Substitutions in a minibinder against a Nocardioides winged helix-turn-helix protein

The target was a winged helix-turn-helix domain-containing protein from an unclassified Nocardioides, possibly just one domain of it. Its site was a mostly helical surface, with valine and tryptophan exposed among polar and charged side chains.

Target sequence: MLEVQDIRIDPATRRAWKGGDEVVLSRKEFDLVHALISRAGDIVTRDELMRDVWHTTFWTSSKTIDVHLGWVRRKLGDDSRRPHLITTIRGQGLRFEKEAPATKV

Starting minibinder, 75 residues: SEEAEGIRLAKLQRALVRDVRKSGKISKEVLEDVNSPKENQRELFKRLGSPEGERILKEIEDIIEELVRRWKASQ

The two are predicted to dock like this:
């Protein structure tokens, strides 16, 4: 069981919750969240995500990360313009935030 | 809006499947991945009654069917 902010996931059952309400994630959506939340507070690079979630470095388009991220944000109630859960760190990767807006220093 | 965001994600997926078709790098893992958002899109566009969203989803499905045929022919 992993929990950061109001997001909770259970890798054993592949189930996820937002604020106590269960959220249905696809297989890749769950794996994306799992990879990020396991390293909450750290930047996970797009290359690491392709290897760890998609299990390949020969993928022809990393757009698949952005497709799945878009649905993850929507399902978790994150704002893609001003996210509080998953931040895009331009030129580096993605970060699951340990705390909503309290990191603005 | 909810419809506009769904259409934006559908257009991004359409771009992704077009990239896969152009590359010719088709595997079972690739096909499963590009097909993965389909149920999200179906649920959303059916609930909203979005003809544009449904049209884009149809385009995505047609490309994936072509990719599946190419993959099967290469086995």
């Amino acid at each position: 069981m992993l929990e950061v902010q109001d997001i909770r996931i259970d890798p054993a059952t592949r189930r996820a919750w937002k604020g106590g309400d269960e959220v249905v994630l696809s297989r890749k959506e769950f794996d994306l969240v799992h990879a990020l939340i396991s390293r909450a507070g750290d930047i996970v690079t797009r290359d690491e995500l392709m290897r760890d979630v998609w299990h390949t470095t020969f993928w022809t388009s990393s757009k698949t990360i952005d497709v799945h991220l878009g649905w993850v944000r929507r399902k978790l109630g994150d704002d893609s313009r001003r996210p509080h859960l998953i931040t895009t760190i331009r030129g580096q990767g993605l970060r699951f935030e340990k705390e909503a807006p309290a990191t603005k220093v | 809006s909810e419809e506009a965001e769904g259409i934006r994600l559908a257009k991004l997926q359409r771009a992704l499947v077009r990239d896969v078709r152009k590359s010719g790098k088709i595997s079972k893992e690739v096909l499963e991945d590009v097909n993965s958002p389909k149920e999200n899109q179906r649920e959303l566009f059916k609930r909203l009654g979005s003809p544009e969203g449904e049209r884009i989803l149809k385009e995505i499905e047609d490309i994936i069917e072509e990719l599946v045929r190419r993959w099967k022919a290469s086995q």

Every structure and binding effect here was computed rather than measured.

The binder used two helices. On the first, Leu9, Leu12, Gln13 and Leu16 lay along the target helix spanning Lys63 to Trp71. On the second, Asp33 hydrogen-bonded to target Trp54, Thr64 and His68, while binder Asn40, Gln41 and Leu44 gathered around target Trp71. Each design was made from the best binder so far, called the reference, and compared with it.

The first design combined p.Ser36Ala and p.Gly49Lys, and the predicted binding call was a large loss. Binder Ser36, on helix 2, had only grazed target Ser26, Lys28 and His68, and binder Gly49, in a loop, had no stable contact. The variant could not be placed reliably, and those sparse contacts did not explain why.

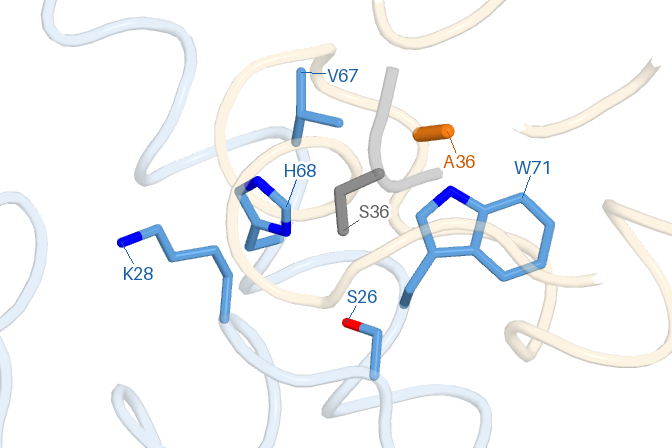
p.Ser36Ala overlaid on the earlier pose, with the old side chain gray, the new one orange, and target residues including Ser26, Lys28 and His68 blue. Each close-up shows one of several predicted models, with close polar atoms joined by dashes; only those that persist from model to model count as bonds in the text.

Pairing p.Leu16Trp with p.Asn40Gln rendered the binder more potent in the prediction. On helix 1, Trp16 kept leucine's contacts with target Lys63 and Thr64 and also reached Val67. On helix 2, Gln40 preserved the hydrogen bonds to target Glu29 and Lys75 and the contact with Trp71. The broad indole plausibly covered more surface, though neither substitution was tested alone. This became the reference.

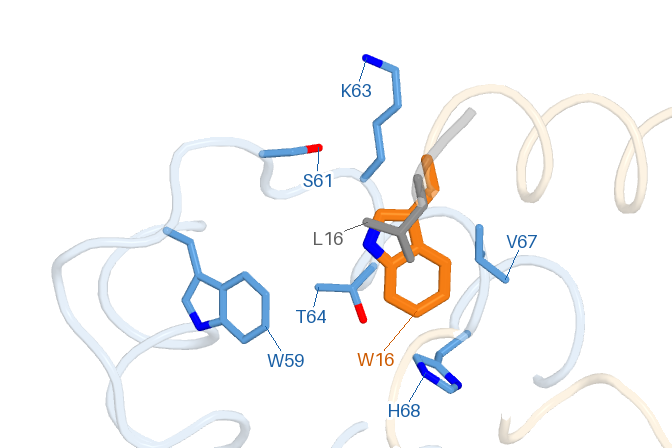
p.Leu16Trp beside target Lys63, Thr64 and Val67.

Taken together, p.Gln40Glu and p.Leu44Glu appeared to disfavor modelled binding strongly. No dependable pose emerged. Binder Gln40 had hydrogen-bonded to target Glu29, which a glutamate would probably repel, and binder Leu44 had rested against target Trp71 and Arg74, where a carboxylate could be costly to bury.

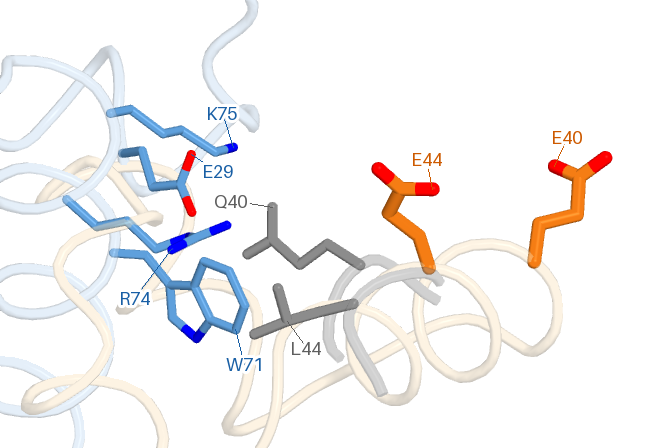
p.Gln40Glu and p.Leu44Glu overlaid on the earlier pose, with target Glu29, Trp71, Arg74 and Lys75.

With p.Trp16Arg and p.Gln40Asp, predicted binding went far down. Binder Arg16 retained only target Thr64. Binder Asp40 stayed on target Trp71 and formed a salt bridge with Lys75, but put negative charge beside target Glu29. Hydrogen bonds from binder Asp19 to target Ser61 and binder Asp33 to target Thor64 also disappeared. Lost packing and repulsion may both have contributed.

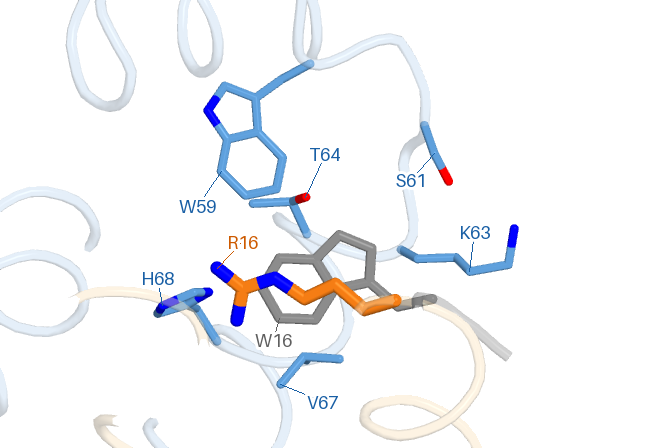
p.Trp16Arg with target Lys63, Thr64 and Val67.

The p.Asp19Tyr variant was assessed next, and its computed binding was weaker than the reference's. On helix 1, Asp19 had made a hydrogen bond to target Ser61 and a salt bridge to Lys63. Tyrosine still touched both and hydrogen-bonded to the target's Thr60 backbone, but this apparently did not replace what the carboxylate had supplied. Binder Leu12 also lost target Val67, and binder Leu44 lost target Trp71.

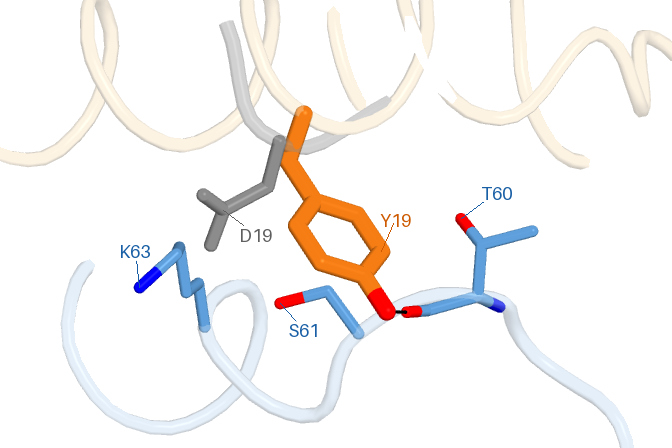
p.Asp19Tyr near target Thr60, Ser61 and Lys63.

For p.Gln13Met, the predicted call was a gain. In the reference, Gln13 on helix 1 only brushed target Val67, whereas methionine settled against it, and binder Pro37 picked up target His68. A flexible nonpolar chain probably suited valine's methyl groups better than an amide did. Met13 joined Trp16 and Gln40 in the new reference.

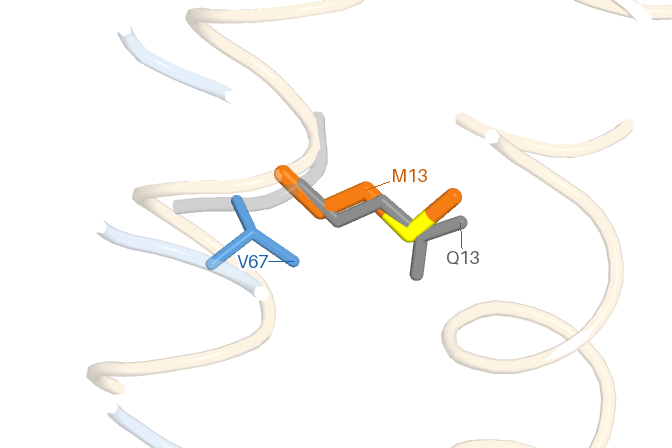
p.Gln13Met next to target Val67.

Combining p.Asp19Glu and p.Ser36Asp left the binder neither more nor less potent in the model. Binder Glu19 kept the hydrogen bond to target Ser61 but lost the Lys63 salt bridge, and binder Asp36 leaned on target Ser26. A new salt bridge from binder Glu5 to target Arg74 may have offset the loss. The pair was not kept.

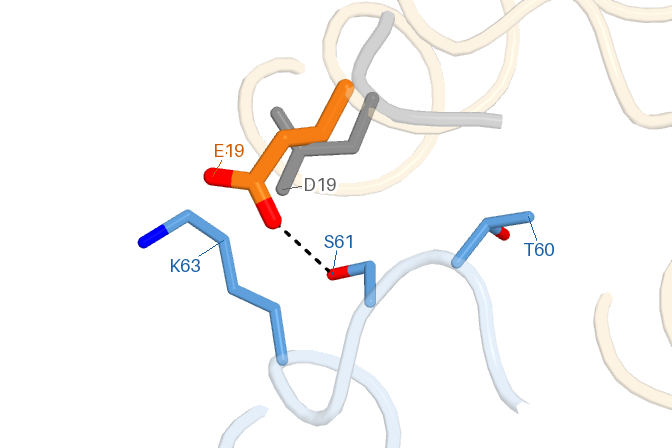
p.Asp19Glu with target Thr60, Ser61 and Lys63.

As a pair, p.Leu9Gln and p.Pro37Tyr appeared to disfavor predicted binding heavily. Like leucine, binder Gln9 covered target Gly70 and Trp71, and it added a hydrogen bond to the Val67 backbone. Binder Tyr37 kept proline's contacts with target Val67 and His68, reached Trp71 and hydrogen-bonded to target Glu29. However, binder Glu2, Met13 and Ser23 all lost packing, suggesting that the new bonds came at the expense of overall fit.

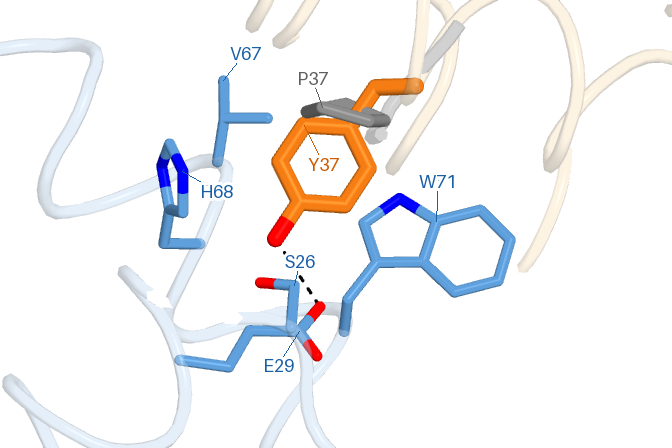
p.Pro37Tyr among target Glu29, Val67, His68 and Trp71.

When p.Trp16Arg was made alone, expected binding went down. Arginine touched target Lys63, Thr64 and Val67, as tryptophan had, and even added a hydrogen bond to Thor64, so the contacts offered no clear cause. Possibly a cation beside the target lysine was a poor substitute for an aromatic face.

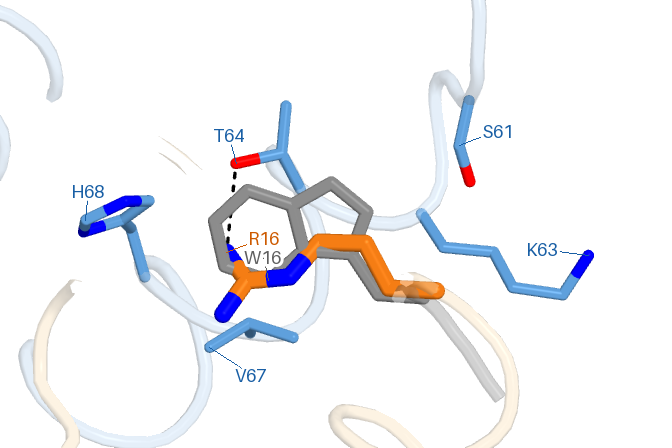
p.Trp16Arg alongside target Lys63, Thr64 and Val67.

Next came p.Gln41Arg with p.Leu44Phe, whose modelled binding was far weaker than the reference's. Binder Arg41 hardly reached target Trp71, on which glutamine had rested, while binder Phe44 kept leucine's partners, target Trp71 and Arg74. Despite some new contacts elsewhere, binder Pro37 came away from target Val67 and His68, hinting that helix 2 sat less well.

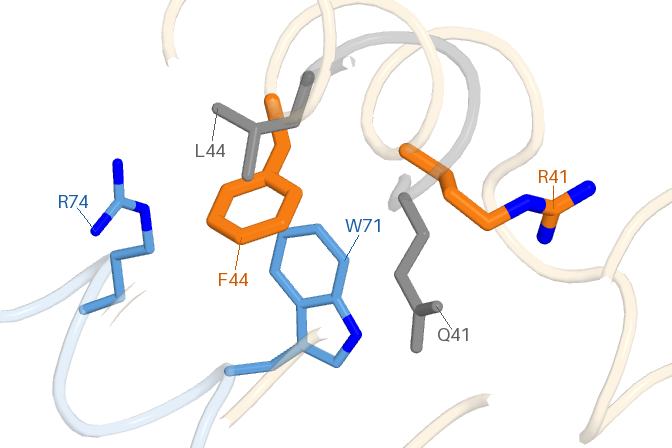
p.Gln41Arg and p.Leu44Phe by target Trp71 and Arg74.

The computed call for p.Leu9Tyr with p.Arg47Trp was a large loss. Replacing binder Arg47 removed a positive charge near target Arg74, yet no trustworthy pose resulted. Binder Leu9 had fitted over target Gly70 and Trp71, where tyrosine may have been too bulky, although the tryptophan could equally have been responsible.

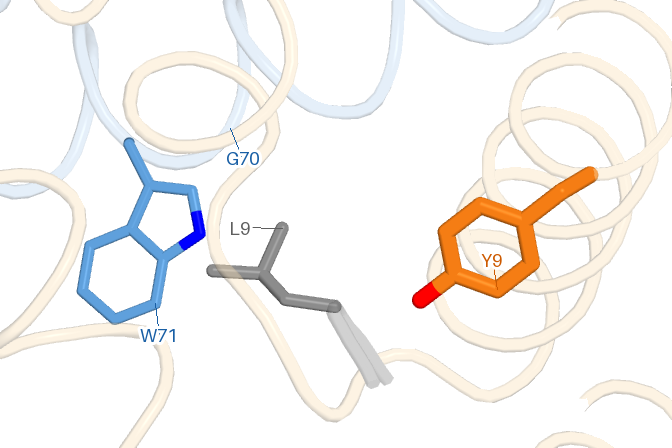
p.Leu9Tyr overlaid on the earlier pose, with target Gly70 and Trp71.

Introducing p.Glu2Asp and p.Val20Tyr left predicted potency about the same. Binder Asp2 kept the salt bridge to target Arg74 without glutamate's packing. Binder Tyr20 lay against target Thr60 and Ser61, where valine had only skimmed Thr60, but binder Met13 and Ser23 lost their contacts. These changes seemed to cancel, and the reference stood.

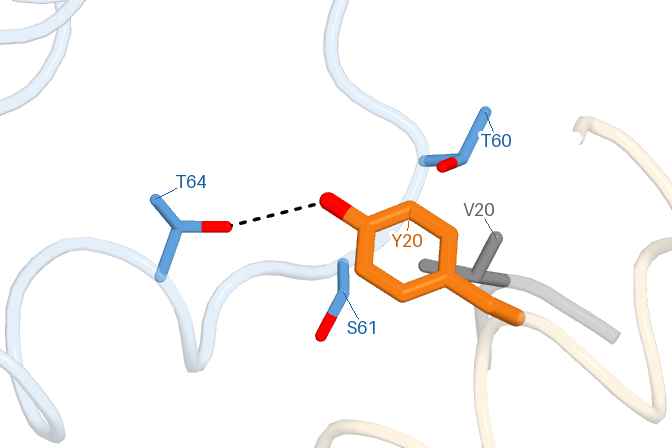
p.Val20Tyr near target Thr60, Ser61 and Thr64.

Together, p.Glu5Asp and p.Ser36Pro appeared to disfavor computed binding sharply. Both positions were marginal contacts before and after, but the binder shifted, and its Glu2 lost the salt bridge to target Arg74. A second proline directly before binder Pro37 may have distorted helix 2.

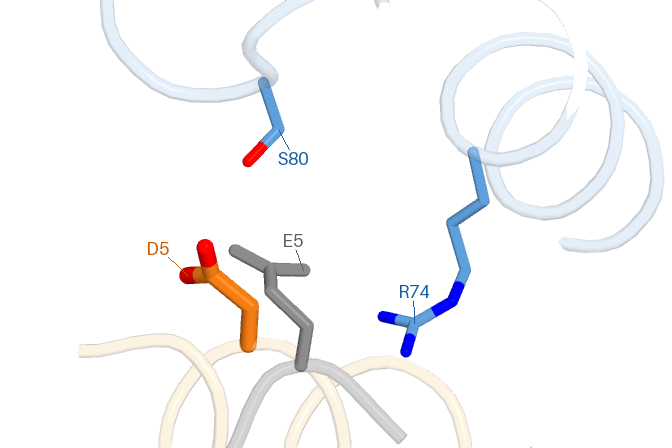
p.Glu5Asp with target Arg74 and Ser80.

With p.Leu9Arg and p.Leu44Phe, predicted binding stayed about level, and the reference was retained. Binder Arg9 still covered target Gly70 and Trp71, presumably with its aliphatic stem, though its charge approached target Arg74. Binder Phe44 again kept leucine's contacts. That cast suspicion on p.Gln41Arg in the earlier pairing, without isolating it.

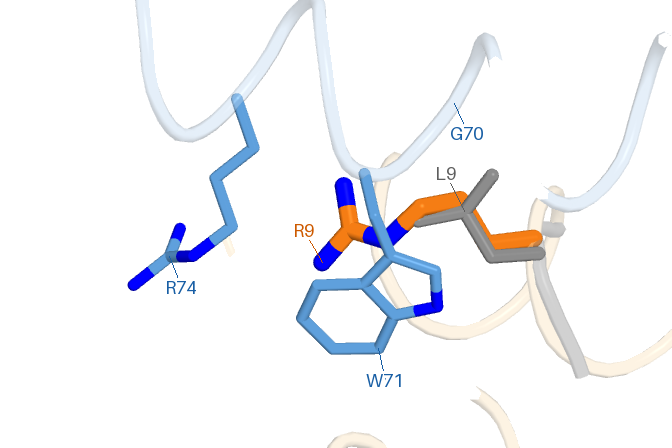
p.Leu9Arg beside target Gly70, Trp71 and Arg74.

The p.Met13Lys variant was predicted to bind far more weakly than the reference. Methionine had lain against target Val67, and with lysine the complex could not be modelled with confidence. Burying a charge against that nonpolar side chain was the likely penalty.

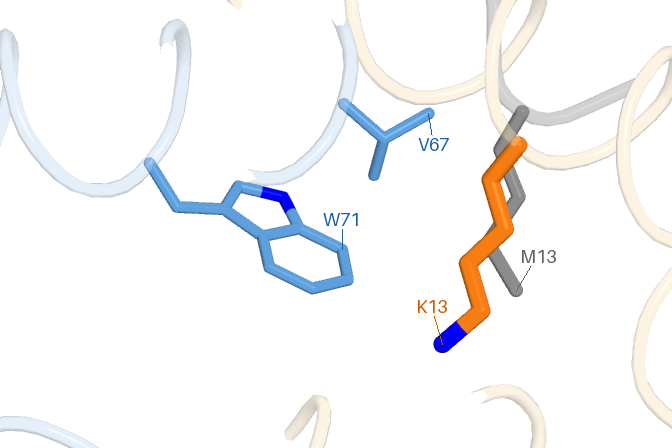
p.Met13Lys overlaid on the earlier pose, with target Val67 and Trp71.

For p.Ser23Gln with p.Gln40Trp, the modelled call was a large loss. Binder position 23 traded target Thr60 for Trp59. Binder Trp40 touched target Arg74, giving up Trp71 and the hydrogen bonds to target Glu29 and Lys75, and binder Leu9 also lost target Trp71. Removing the amide's bonds was a plausible cause, though both substitutions may have mattered.

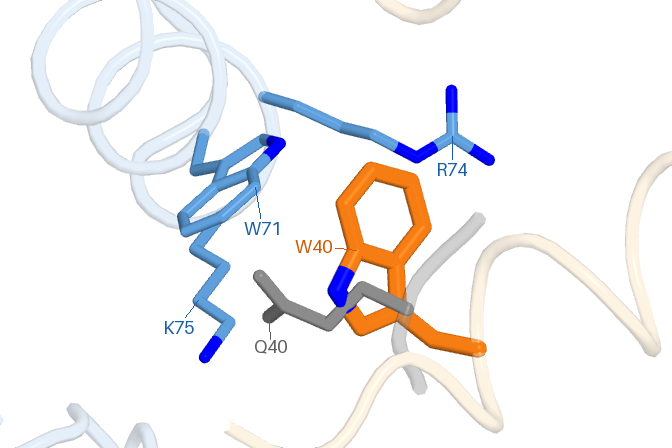
p.Gln40Trp with the old binder overlaid on the new pose, near target Trp71, Arg74 and Lys75.

Making p.Trp16Tyr and p.Ser36Asn rendered the binder about equally potent in the prediction. Binder Tyr16 kept target Lys63, Thor64 and Val67 and added Ser61, suggesting that another aromatic ring could serve. Binder Asn36 met target Ser26 more closely than serine had, while binder Glu2 and Met13 lost packing. The pair was not carried forward.

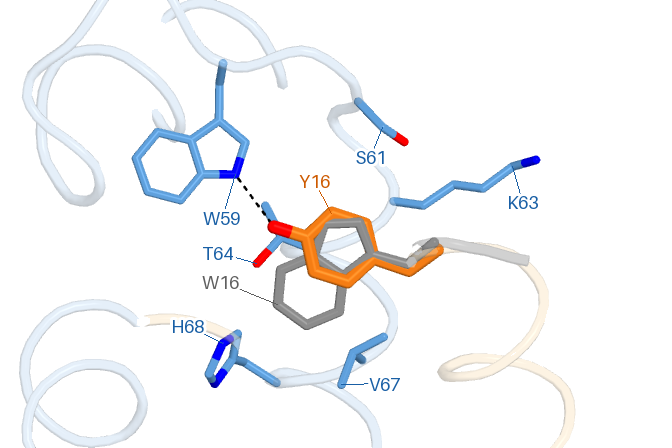
p.Trp16Tyr with target Ser61, Lys63, Thr64 and Val67.

The best design overall carried p.Gln13Met, p.Leu16Trp and p.Asn40Gln. It was predicted to bind better than the start, with a confidently modelled interface.

Final sequence: SEEAEGIRLAKLMRAWVRDVRKSGKISKEVLEDVNSPKEQQRELFKRLGSPEGERILKEIEDIIEELVRRWKASQ

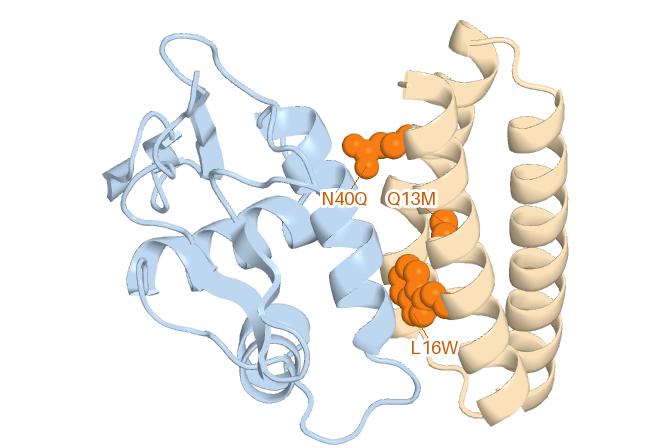
The final complex, with the target pale blue, the binder pale orange, and the side chains from p.Gln13Met, p.Leu16Trp and p.Asn40Gln as orange spheres.

The predictions favored nonpolar cover over target Val67 and Trp71: methionine at binder position 13, an aromatic ring at 16, and leucines at 9 and 44, where arginine and phenylalanine were tolerated as a pair. Around that core, they favored an acidic side chain at binder position 19 facing target Ser61 and Lys63, and an amide at binder position 40 able to bond with both target Glu29 and Lys75. Binder Asp33 kept its hydrogen bonds in the best design but was never varied.

The predictions disfavored lysine at binder position 13, arginine at 16 and tyrosine at 19. On the less certain evidence of paired substitutions, they also argued against an acid or tryptophan at 40, proline at 36, and replacing Pro37 or Gln41. Overall, they favored preserving the fit around target Val67 and Trp71 over collecting extra hydrogen bonds.